Engineer: The target is the chemotaxis protein CheW from Hyphomicrobiales: MSETAQYLTLGLDGETFGISIRNVREILDMKPISRLPHAPHFLLGMIDVRGSGYPIVDLRLKLDLPSVPATEATRIIILDVPVGNRLVGVGFVADCVFEVTDIDESTVEPVPEVGGRWTSDYISGIGRKGDRFVVLFDLAKLMAHTRLPVATDHGGHAPAAA

The starting nanobody, numbered sequentially along its chain, is: QVQLVESGGGMVQPGGSLRLSCAASGFTFSDYVMSWVRRAPGKGPEWVSTILPNSSFTSYADSVKGRFTISRDNAKNTLYLQMNSLKPEDTALYYCARVPKISHNLSGDHWGQGTQVTVSS

Folding the sequences together gives this model.
Amino acid sequence: MSETAQYLTLGLDGETFGISIRNVREILDMKPISRLPHAPHFLLGMIDVRGSGYPIVDLRLKLDLPSVPATEATRIIILDVPVGNRLVGVGFVADCVFEVTDIDESTVEPVPEVGGRWTSDYISGIGRKGDRFVVLFDLAKLMAHTRLPVATDHGGHAPAAA
Amino acid sequence: QVQLVESGGGMVQPGGSLRLSCAASGFTFSDYVMSWVRRAPGKGPEWVSTILPNSSFTSYADSVKGRFTISRDNAKNTLYLQMNSLKPEDTALYYCARVPKISHNLSGDHWGQGTQVTVSS
């Protein structure tokens, strides 16, 4: 697949975002989250997935969007995120998950400087699939200044064997 | 040694069915996102379908939705593609692909040798 890459597409506040499938481990239905005292407002707490604990980040709150109640479409996306020199397992709450799609990375456009809703602080660019725009996350930038509980270093405990 | 071996291709008439298999070895299969990719004569690679490690999510190209079903058996280290209602446009060499993890230890994309599917009357 020469110039295309696969992205998981998800919904937030009526917009379509993309996360590289290379970071994604699994997608879960919404489930009760164990709150952490004194955590940042976007860090909802922890969940247990087969004995591994994952911190759960509310993407709406991380992006300064209004929070909304969970619906039957709400999903938790478990992924590996670069934080400093490590990959950290994290869950992101999204309004919904759409599909995996291929995006021609050579056609990705920069975030508009004026009039754009989104900033380059979290966005690597604007991709296209057909007539649709997909806002591509830069996960390293999104999480660059975020302190997460130590248990997040697990992921599917980060290093796959070998 | 990472190894992906596709099988199950062949010649079928339009409307027919085939089931492709991909035997994986040399890595922890259950940890990886897997995809099917095809290459038709004279065309570049086309993504067909993707499945997450625990089958929690599957996705398909528009051209195959409703006709193809991706699945995996992590106990047997095997990826599958059930292809129904085949059309001449589905004629291609089909590859099983392991999607690299974000880890900096990735060796890049890994593909098998491919299995030929030919749909013609």
């Amino acid at each position: 697949m020469s110039e295309t890459a696969q992205y998981l597409t998800l919904g937030l506040d009526g917009e379509t975002f993309g996360i590289s499938i290379r970071n994604v481990r699994e997608i879960l239905d919404m489930k009760p989250i164990s709150r952490l005292p004194h955590a940042p407002h976007f860090l909802l707490g922890m969940i247990d997935v087969r004995g591994s604990g994952y911190p759960i980040v509310d993407l709406r709150l991380k992006l300064d969007l209004p929070s909304v109640p969970a619906t039957e479409a709400t999903r938790i996306i478990i992924l590996d995120v670069p934080v400093g020199n490590r990959l950290v397992g994290v869950g992101f709450v999204a309004d919904c998950v759409f599909e995996v799609t291929d995006i021609d990375e050579s056609t990705v456009e920069p975030v508009p400087e004026v009039g754009g809703r989104w900033t380059s602080d979290y966005i690597s660019g604007i991709g296209r699939k057909g007539d649709r725009f997909v806002v591509l996350f830069d996960l390293a930038k999104l999480m660059a200044h975020t302190r997460l509980p130590v248990a997040t270093d697990h992921g599917g405990h980060a290093p796959a064997a070998a | 040694q990472v190894q992906l071996v596709e099988s199950g291709g062949g010649m079928v008439q339009p409307g027919g069915s085939l089931r492709l298999s991909c035997a994986a070895s040399g890595f922890t299969f259950s940890d990886y996102v897997m995809s099917w990719v095809r290459r038709a004569p004279g065309k570049g690679p086309e993504w067909v379908s993707t499945i997450l490690p625990n089958s929690s999510f599957t996705s398909y190209a528009d051209s195959v939705k409703g006709r193809f079903t991706i699945s995996r058996d992590n106990a047997k280290n095997t990826l599958y593609l059930q292809m129904n209602s085949l059309k001449p446009e589905d004629t291609a060499l089909y590859y099983c692909a392991r999607v690299p993890k974000i880890s900096h230890n990735l060796s890049g994309d890994h593909w098998g040798q491919g299995t030929q599917v030919t749909v013609s009357s």

Analyst: All effects on binding are inferred from computed models of the complex, so neither structures nor outcomes are measured.

Engineer: With the starting nanobody as the reference, what does I102G in CDR3 do?

Analyst: Predicted affinity decreases sharply. I102 makes a backbone-to-backbone hydrogen bond with target R22 and rests against target N23 and L87. The glycine design cannot be placed reliably, so its contacts are unknown. Losing the side chain may both remove packing and loosen the loop.

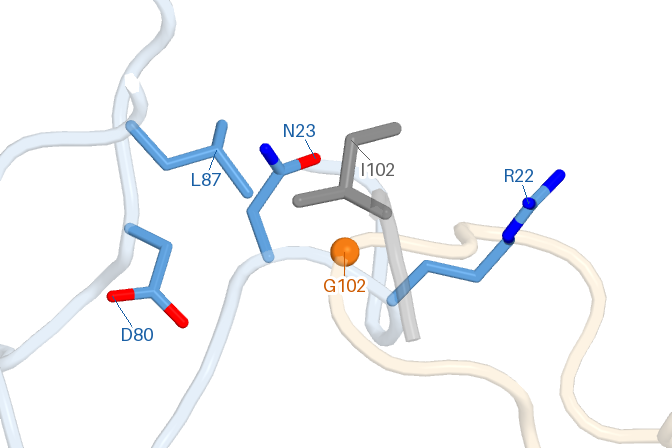
I102G is overlaid on the reference pose, with the old side chain in gray, the new residue in orange and target R22, N23, D80 and L87 in blue. Throughout, dashed lines are the polar contacts of just the one model drawn; the description keeps to bonds found in a majority of the models.

Engineer: What about N54I, in CDR2?

Analyst: That design is expected to be a much weaker binder. N54 hydrogen-bonds to target E26, and with isoleucine the models give no dependable binding arrangement. A hydrocarbon side chain cannot replace the amide as a donor, which probably leaves the acidic residue without a partner.

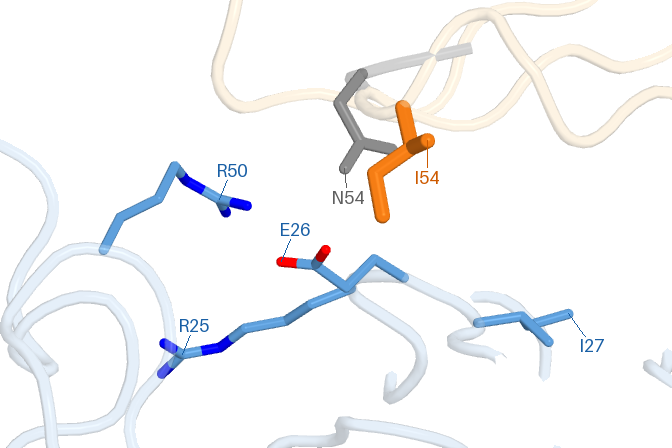
N54I is superimposed on the reference pose near target R25, E26, I27 and R50.

Engineer: And S56R, in the same loop?

Analyst: It is predicted to diminish binding. S56 hydrogen-bonds to the backbone of target I27. Where the arginine would sit is uncertain, but a close approach to the target's main chain plausibly suits a small hydroxyl better than a long, charged side chain.

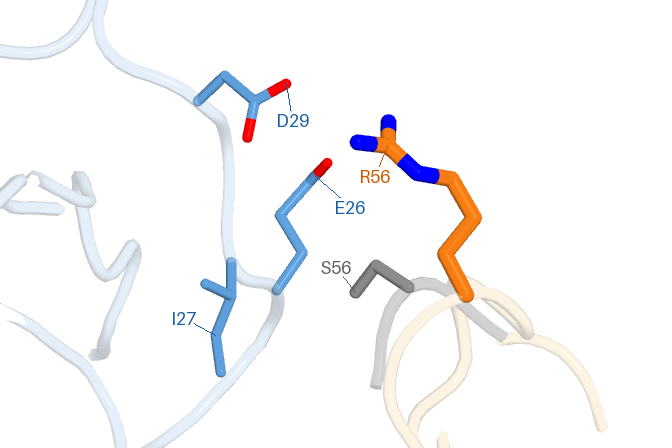
S56R is laid onto the reference pose beside target E26, I27 and D29.

Engineer: How does L52V in CDR2 fare?

Analyst: Predicted affinity decreases. L52 lies against target I21, V24, E26 and I27, whereas the valine design has no trustworthy placement. Valine is still hydrophobic, but it is shorter and branches closer to the backbone, so it may not reach across that patch.

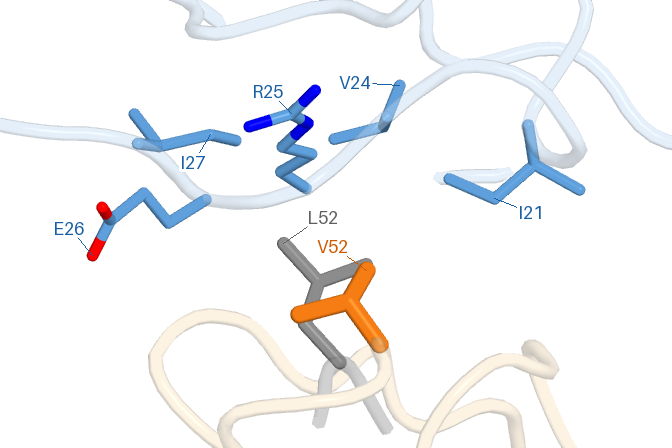
L52V is shown with target I21, V24, R25, E26 and I27.

Engineer: What happens with F57Y, also in CDR2?

Analyst: It is predicted to diminish binding greatly. F57 covers a largely hydrophobic surface formed by target L8, I27, V97, E99 and V100. Tyrosine adds only a hydroxyl, which might crowd the site or be costly to bury. The modelled complex is too uncertain to tell which.

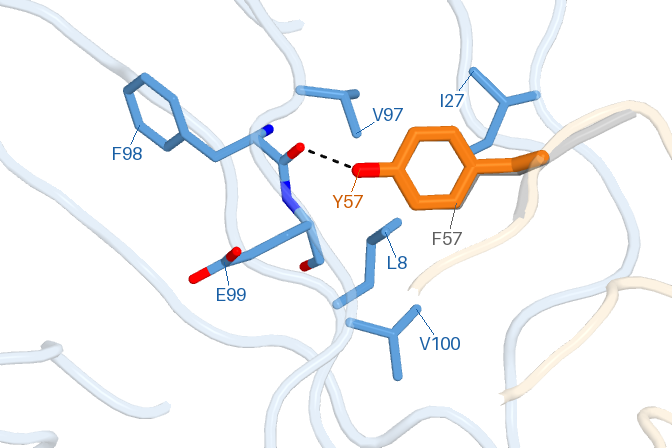
F57Y appears among target L8, I27, V97, F98, E99 and V100.

Engineer: And S59I, further along CDR2?

Analyst: This is expected to be a far weaker binder. S59 fits against target E99 and V100 and hydrogen-bonds to the V100 backbone. No convincing complex emerges with isoleucine, whose side chain cannot make that bond and may be too bulky for the space.

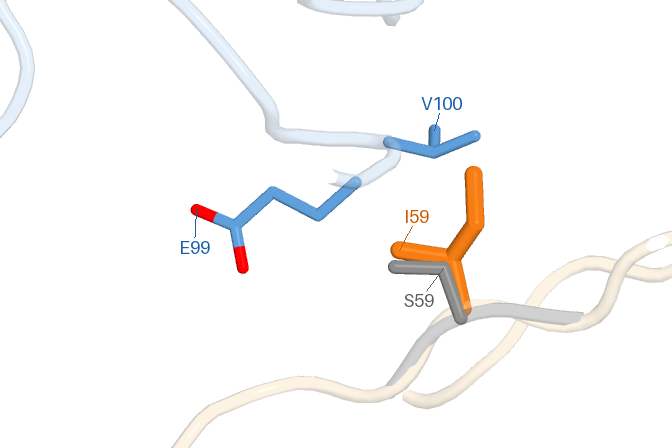
S59I is overlaid on the reference pose next to target E99 and V100.

Engineer: Suppose V33F in CDR1 is combined with F57R in CDR2.

Analyst: Predicted affinity decreases steeply. In the reference, V33 touches target I21 and F57 occupies the hydrophobic patch. This design adds bulk at one site and charge at the other, and its position on the target is unresolved. This comparison alone cannot divide the loss between them.

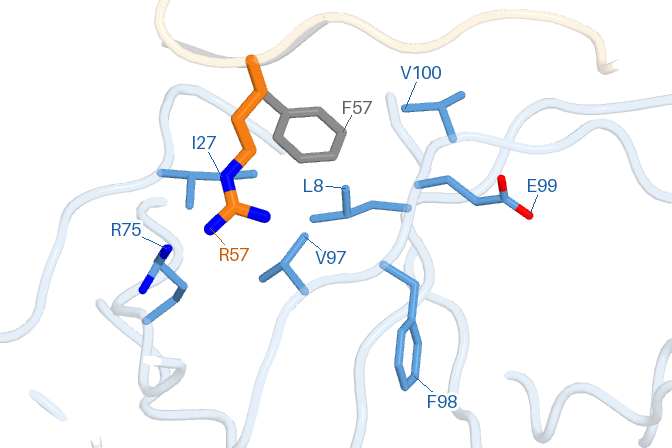
F57R from the paired design is laid onto the reference pose near target L8, I27, R75 and V97 through V100.

Engineer: What does V99W in CDR3 give?

Analyst: A design expected to be a much weaker binder. Binder V99 sits against target R22. Tryptophan can stack on arginine in general, but no reliable arrangement appears here, and the large ring may simply not fit where valine does.

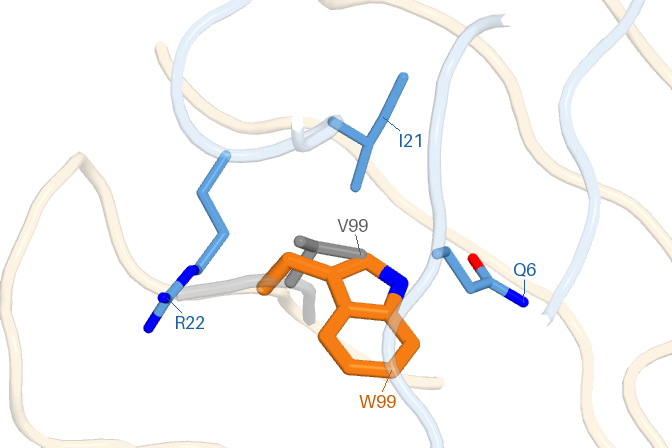
V99W is shown with target Q6, I21 and R22.

Engineer: How about F57R alone?

Analyst: Predicted affinity again decreases sharply, so a large loss does not require V33F. The arginine's contacts cannot be assigned, but a charge seems poorly suited to target L8, I27, V97 and V100, even with E99 nearby. Together with F57Y, this suggests a preference for a nonpolar ring.

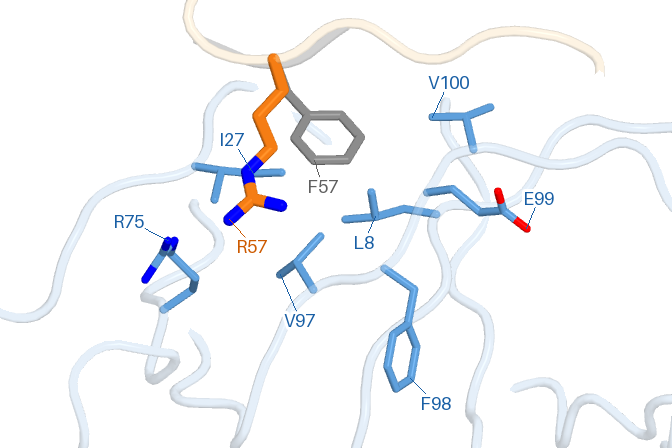
F57R alone is superimposed on the reference pose near target L8, I27, R75 and V97 through V100.

Engineer: What about I102D in CDR3?

Analyst: It is predicted to boost binding, and this design becomes the reference. Isoleucine's backbone bond to target R22 and its packing against N23 and L87 give way to only a glancing contact with R22, so the contacts don't explain the gain. A negative charge near the arginine might help, and glycine would offer no such attraction.

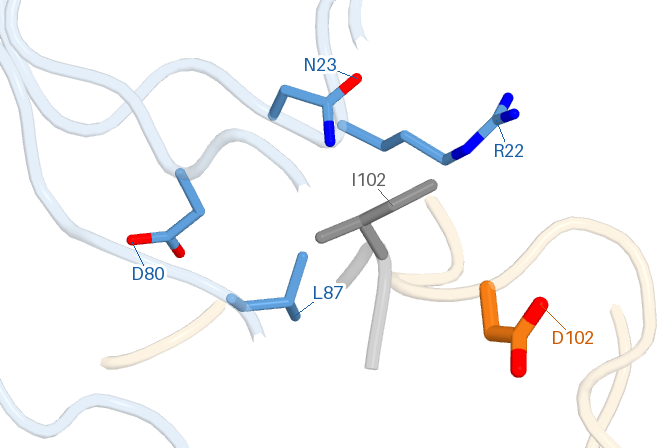
I102D appears beside target R22, N23, D80 and L87.

Engineer: With D102 in place, what do H104N and N105R in CDR3 do together?

Analyst: Predicted affinity increases, and both join the reference. Neither old residue has a consistent contact with the target. Now N104 nestles against target A5, Q6 and S20, hydrogen-bonding to S20 and, through both its main chain and side chain, to the Q6 backbone. R105 lies against target E3 and forms salt bridges with E3 and E105. Binder L106 also pairs its backbone with that of target T4 and touches Q6. A compact amide along the strand and a positive charge near the glutamates both make chemical sense, though neither substitution can be credited alone.

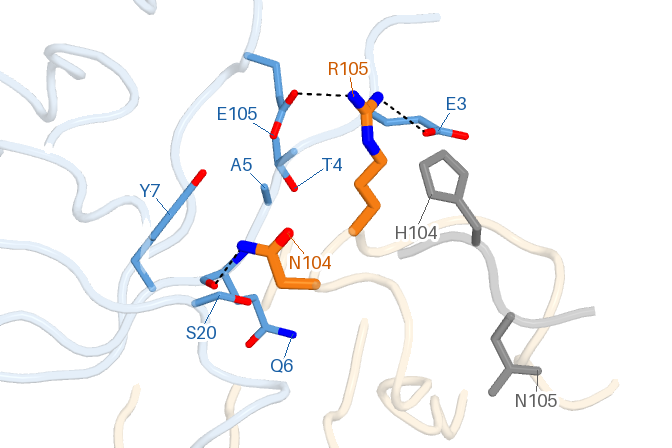
H104N and N105R are shown with target E3 through Y7, S20 and E105, with the old binder laid onto the new pose.

Engineer: Back in CDR2, how does P53D compare?

Analyst: It is predicted to diminish binding severely. In the current reference, P53 rests against target R25. Aspartate forms a salt bridge with that arginine, and binder S59 gains contact with target E99, so the contacts alone don't account for the loss. Proline may hold CDR2 in a shape worth more than the new charge pair.

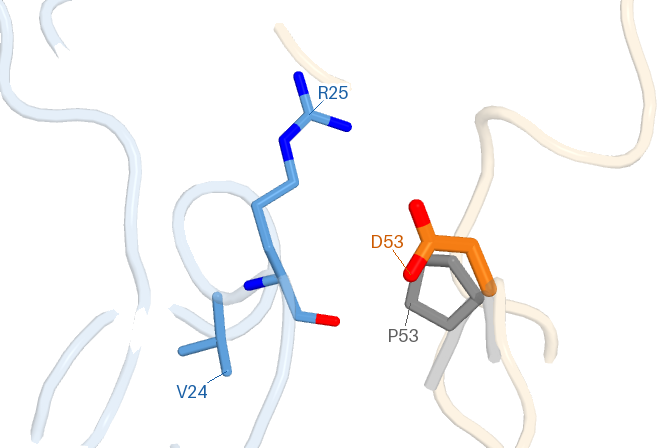
P53D is shown next to target V24 and R25.

Engineer: And S103D in CDR3?

Analyst: That design is expected to be a weaker binder. Both serine and aspartate only graze target R22, but neighboring binder N104 loses its hydrogen bonds to the target Q6 backbone and its packing against S20. The substitution seems to act indirectly, by shifting the loop.

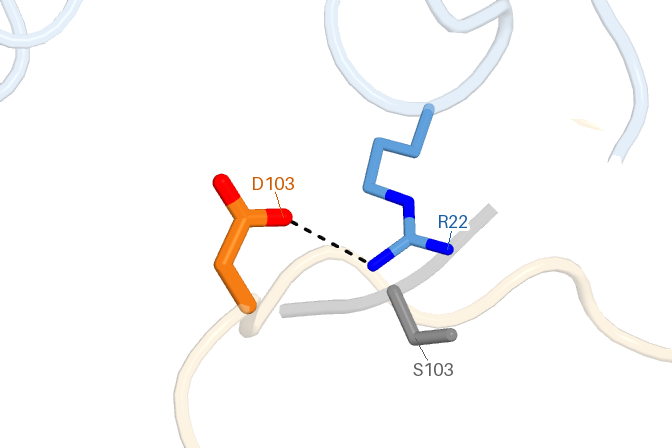
S103D appears near target R22, with the old binder overlaid on the new pose.

Engineer: What is the effect of P100W, in the same loop?

Analyst: Predicted affinity decreases greatly. Tryptophan, like proline, hardly reaches target R22. Elsewhere, binder P53 loses contact with target R25 and N104 loses its bonds to the target Q6 backbone, although S59 picks up target E99. This proline probably helps position the residues that do make contact.

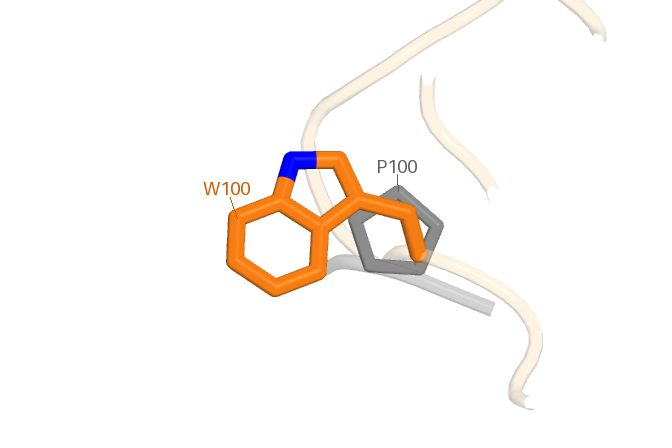
P100W is shown with no target residue close enough to be drawn.

Engineer: How do K101L and D102E in CDR3 fare as a pair?

Analyst: They are predicted to diminish binding. K101 only brushes target R22, and leucine brushes R22 and R25. In this reference D102 has a backbone hydrogen bond to R22, which glutamate keeps, while binder S59 gains contact with target E99. These small changes don't explain the decline, and it can't be assigned to either substitution.

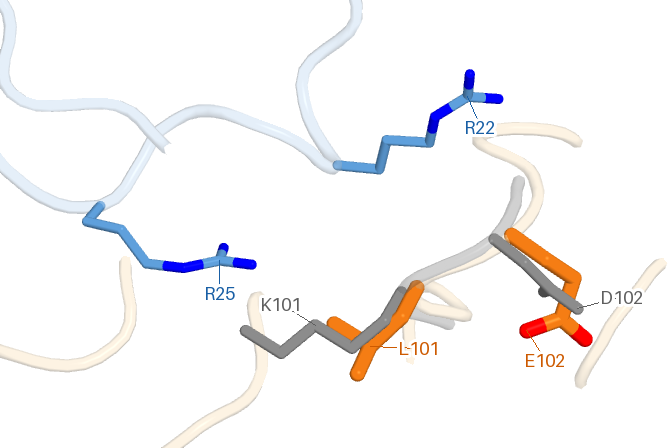
K101L and D102E are shown beside target R22 and R25.

Engineer: What about D109L, near the end of CDR3?

Analyst: This design is expected to be a much stronger binder, and it becomes the reference. D109 has no lasting target contact, and leucine only skims target Q6. Elsewhere, framework W47 gains packing against target T101 and binder S107 gains a hydrogen bond to target E3, while L106 loses its contact with Q6. The benefit looks indirect: replacing the charge may let CDR3 settle more favorably against the target.

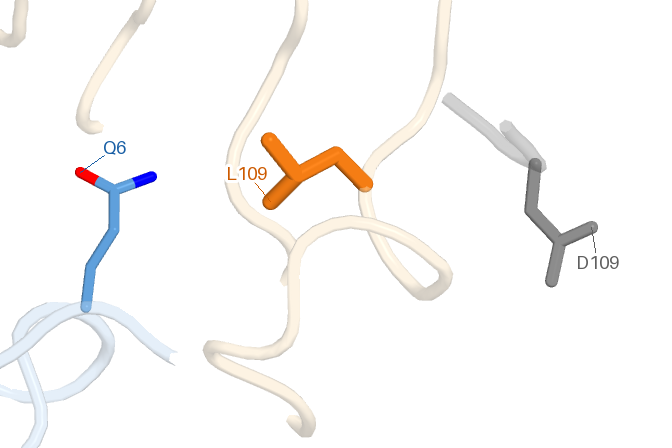
D109L appears near target Q6, with the old binder superimposed on the new pose.

Engineer: From there, what do K101L and L109N in CDR3 do?

Analyst: Predicted affinity decreases. L101 lightly touches target R25 as well as the R22 that lysine grazes, and N109 stays at the fringe of target Q6. However, binder S35 loses its hydrogen bond to Q6, and W47 loses packing against target T101 and D102. A hydrophobic residue at binder position 109 may support those contacts, but K101L is never tested alone and could contribute.

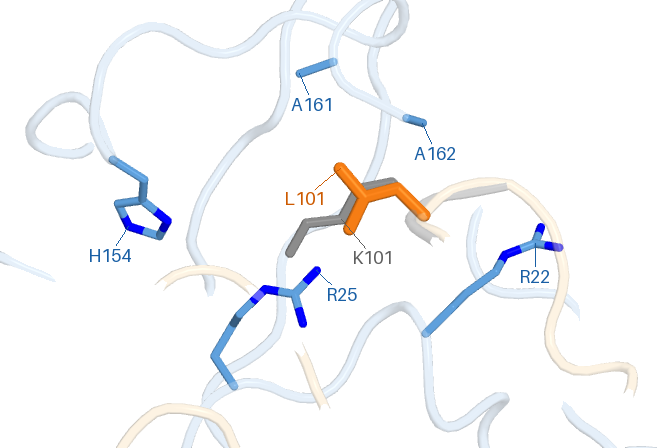
K101L is shown with target R22, R25, H154, A161 and A162.

Engineer: Which design ranks highest overall?

Analyst: The one carrying I102D, H104N, N105R and D109L. It is expected to be a far stronger binder than the start, and its interface is modelled with confidence: QVQLVESGGGMVQPGGSLRLSCAASGFTFSDYVMSWVRRAPGKGPEWVSTILPNSSFTSYADSVKGRFTISRDNAKNTLYLQMNSLKPEDTALYYCARVPKDSNRLSGLHWGQGTQVTVSS

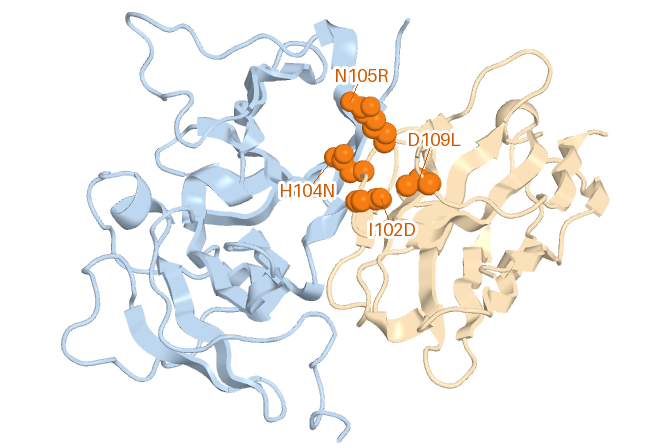
The whole final complex has the target in pale blue, the binder in pale orange and the side chains that differ from the start as orange spheres.

Engineer: So what does this target want from a binder?

Analyst: The predictions favor a closely fitted CDR2. That means nonpolar F57 on the patch around target L8, I27 and V100, L52 against target V24, E26 and I27, and small polar side chains for hydrogen bonds: N54 to target E26, and S56 and S59 to the target's backbone. Nearby, binder S35, W47 and T50 hydrogen-bond to target Q6 and K65 pairs with target E99, though none of these is varied.

In CDR3, they favor compact V99 and acidic D102 near target R22, and leucine at 109. They also favor the amide of N104 together with the positive charge of R105, in a stretch that follows the target's T4 to Q6 strand and reaches its E3 and E105.

They argue against adding polarity at binder position 57, shortening 52, making 54 hydrophobic, enlarging 56, 59 or 99, or placing glycine at 102 or aspartate at 103. P53 and P100 look best left alone, probably because they shape the loops that carry the interface.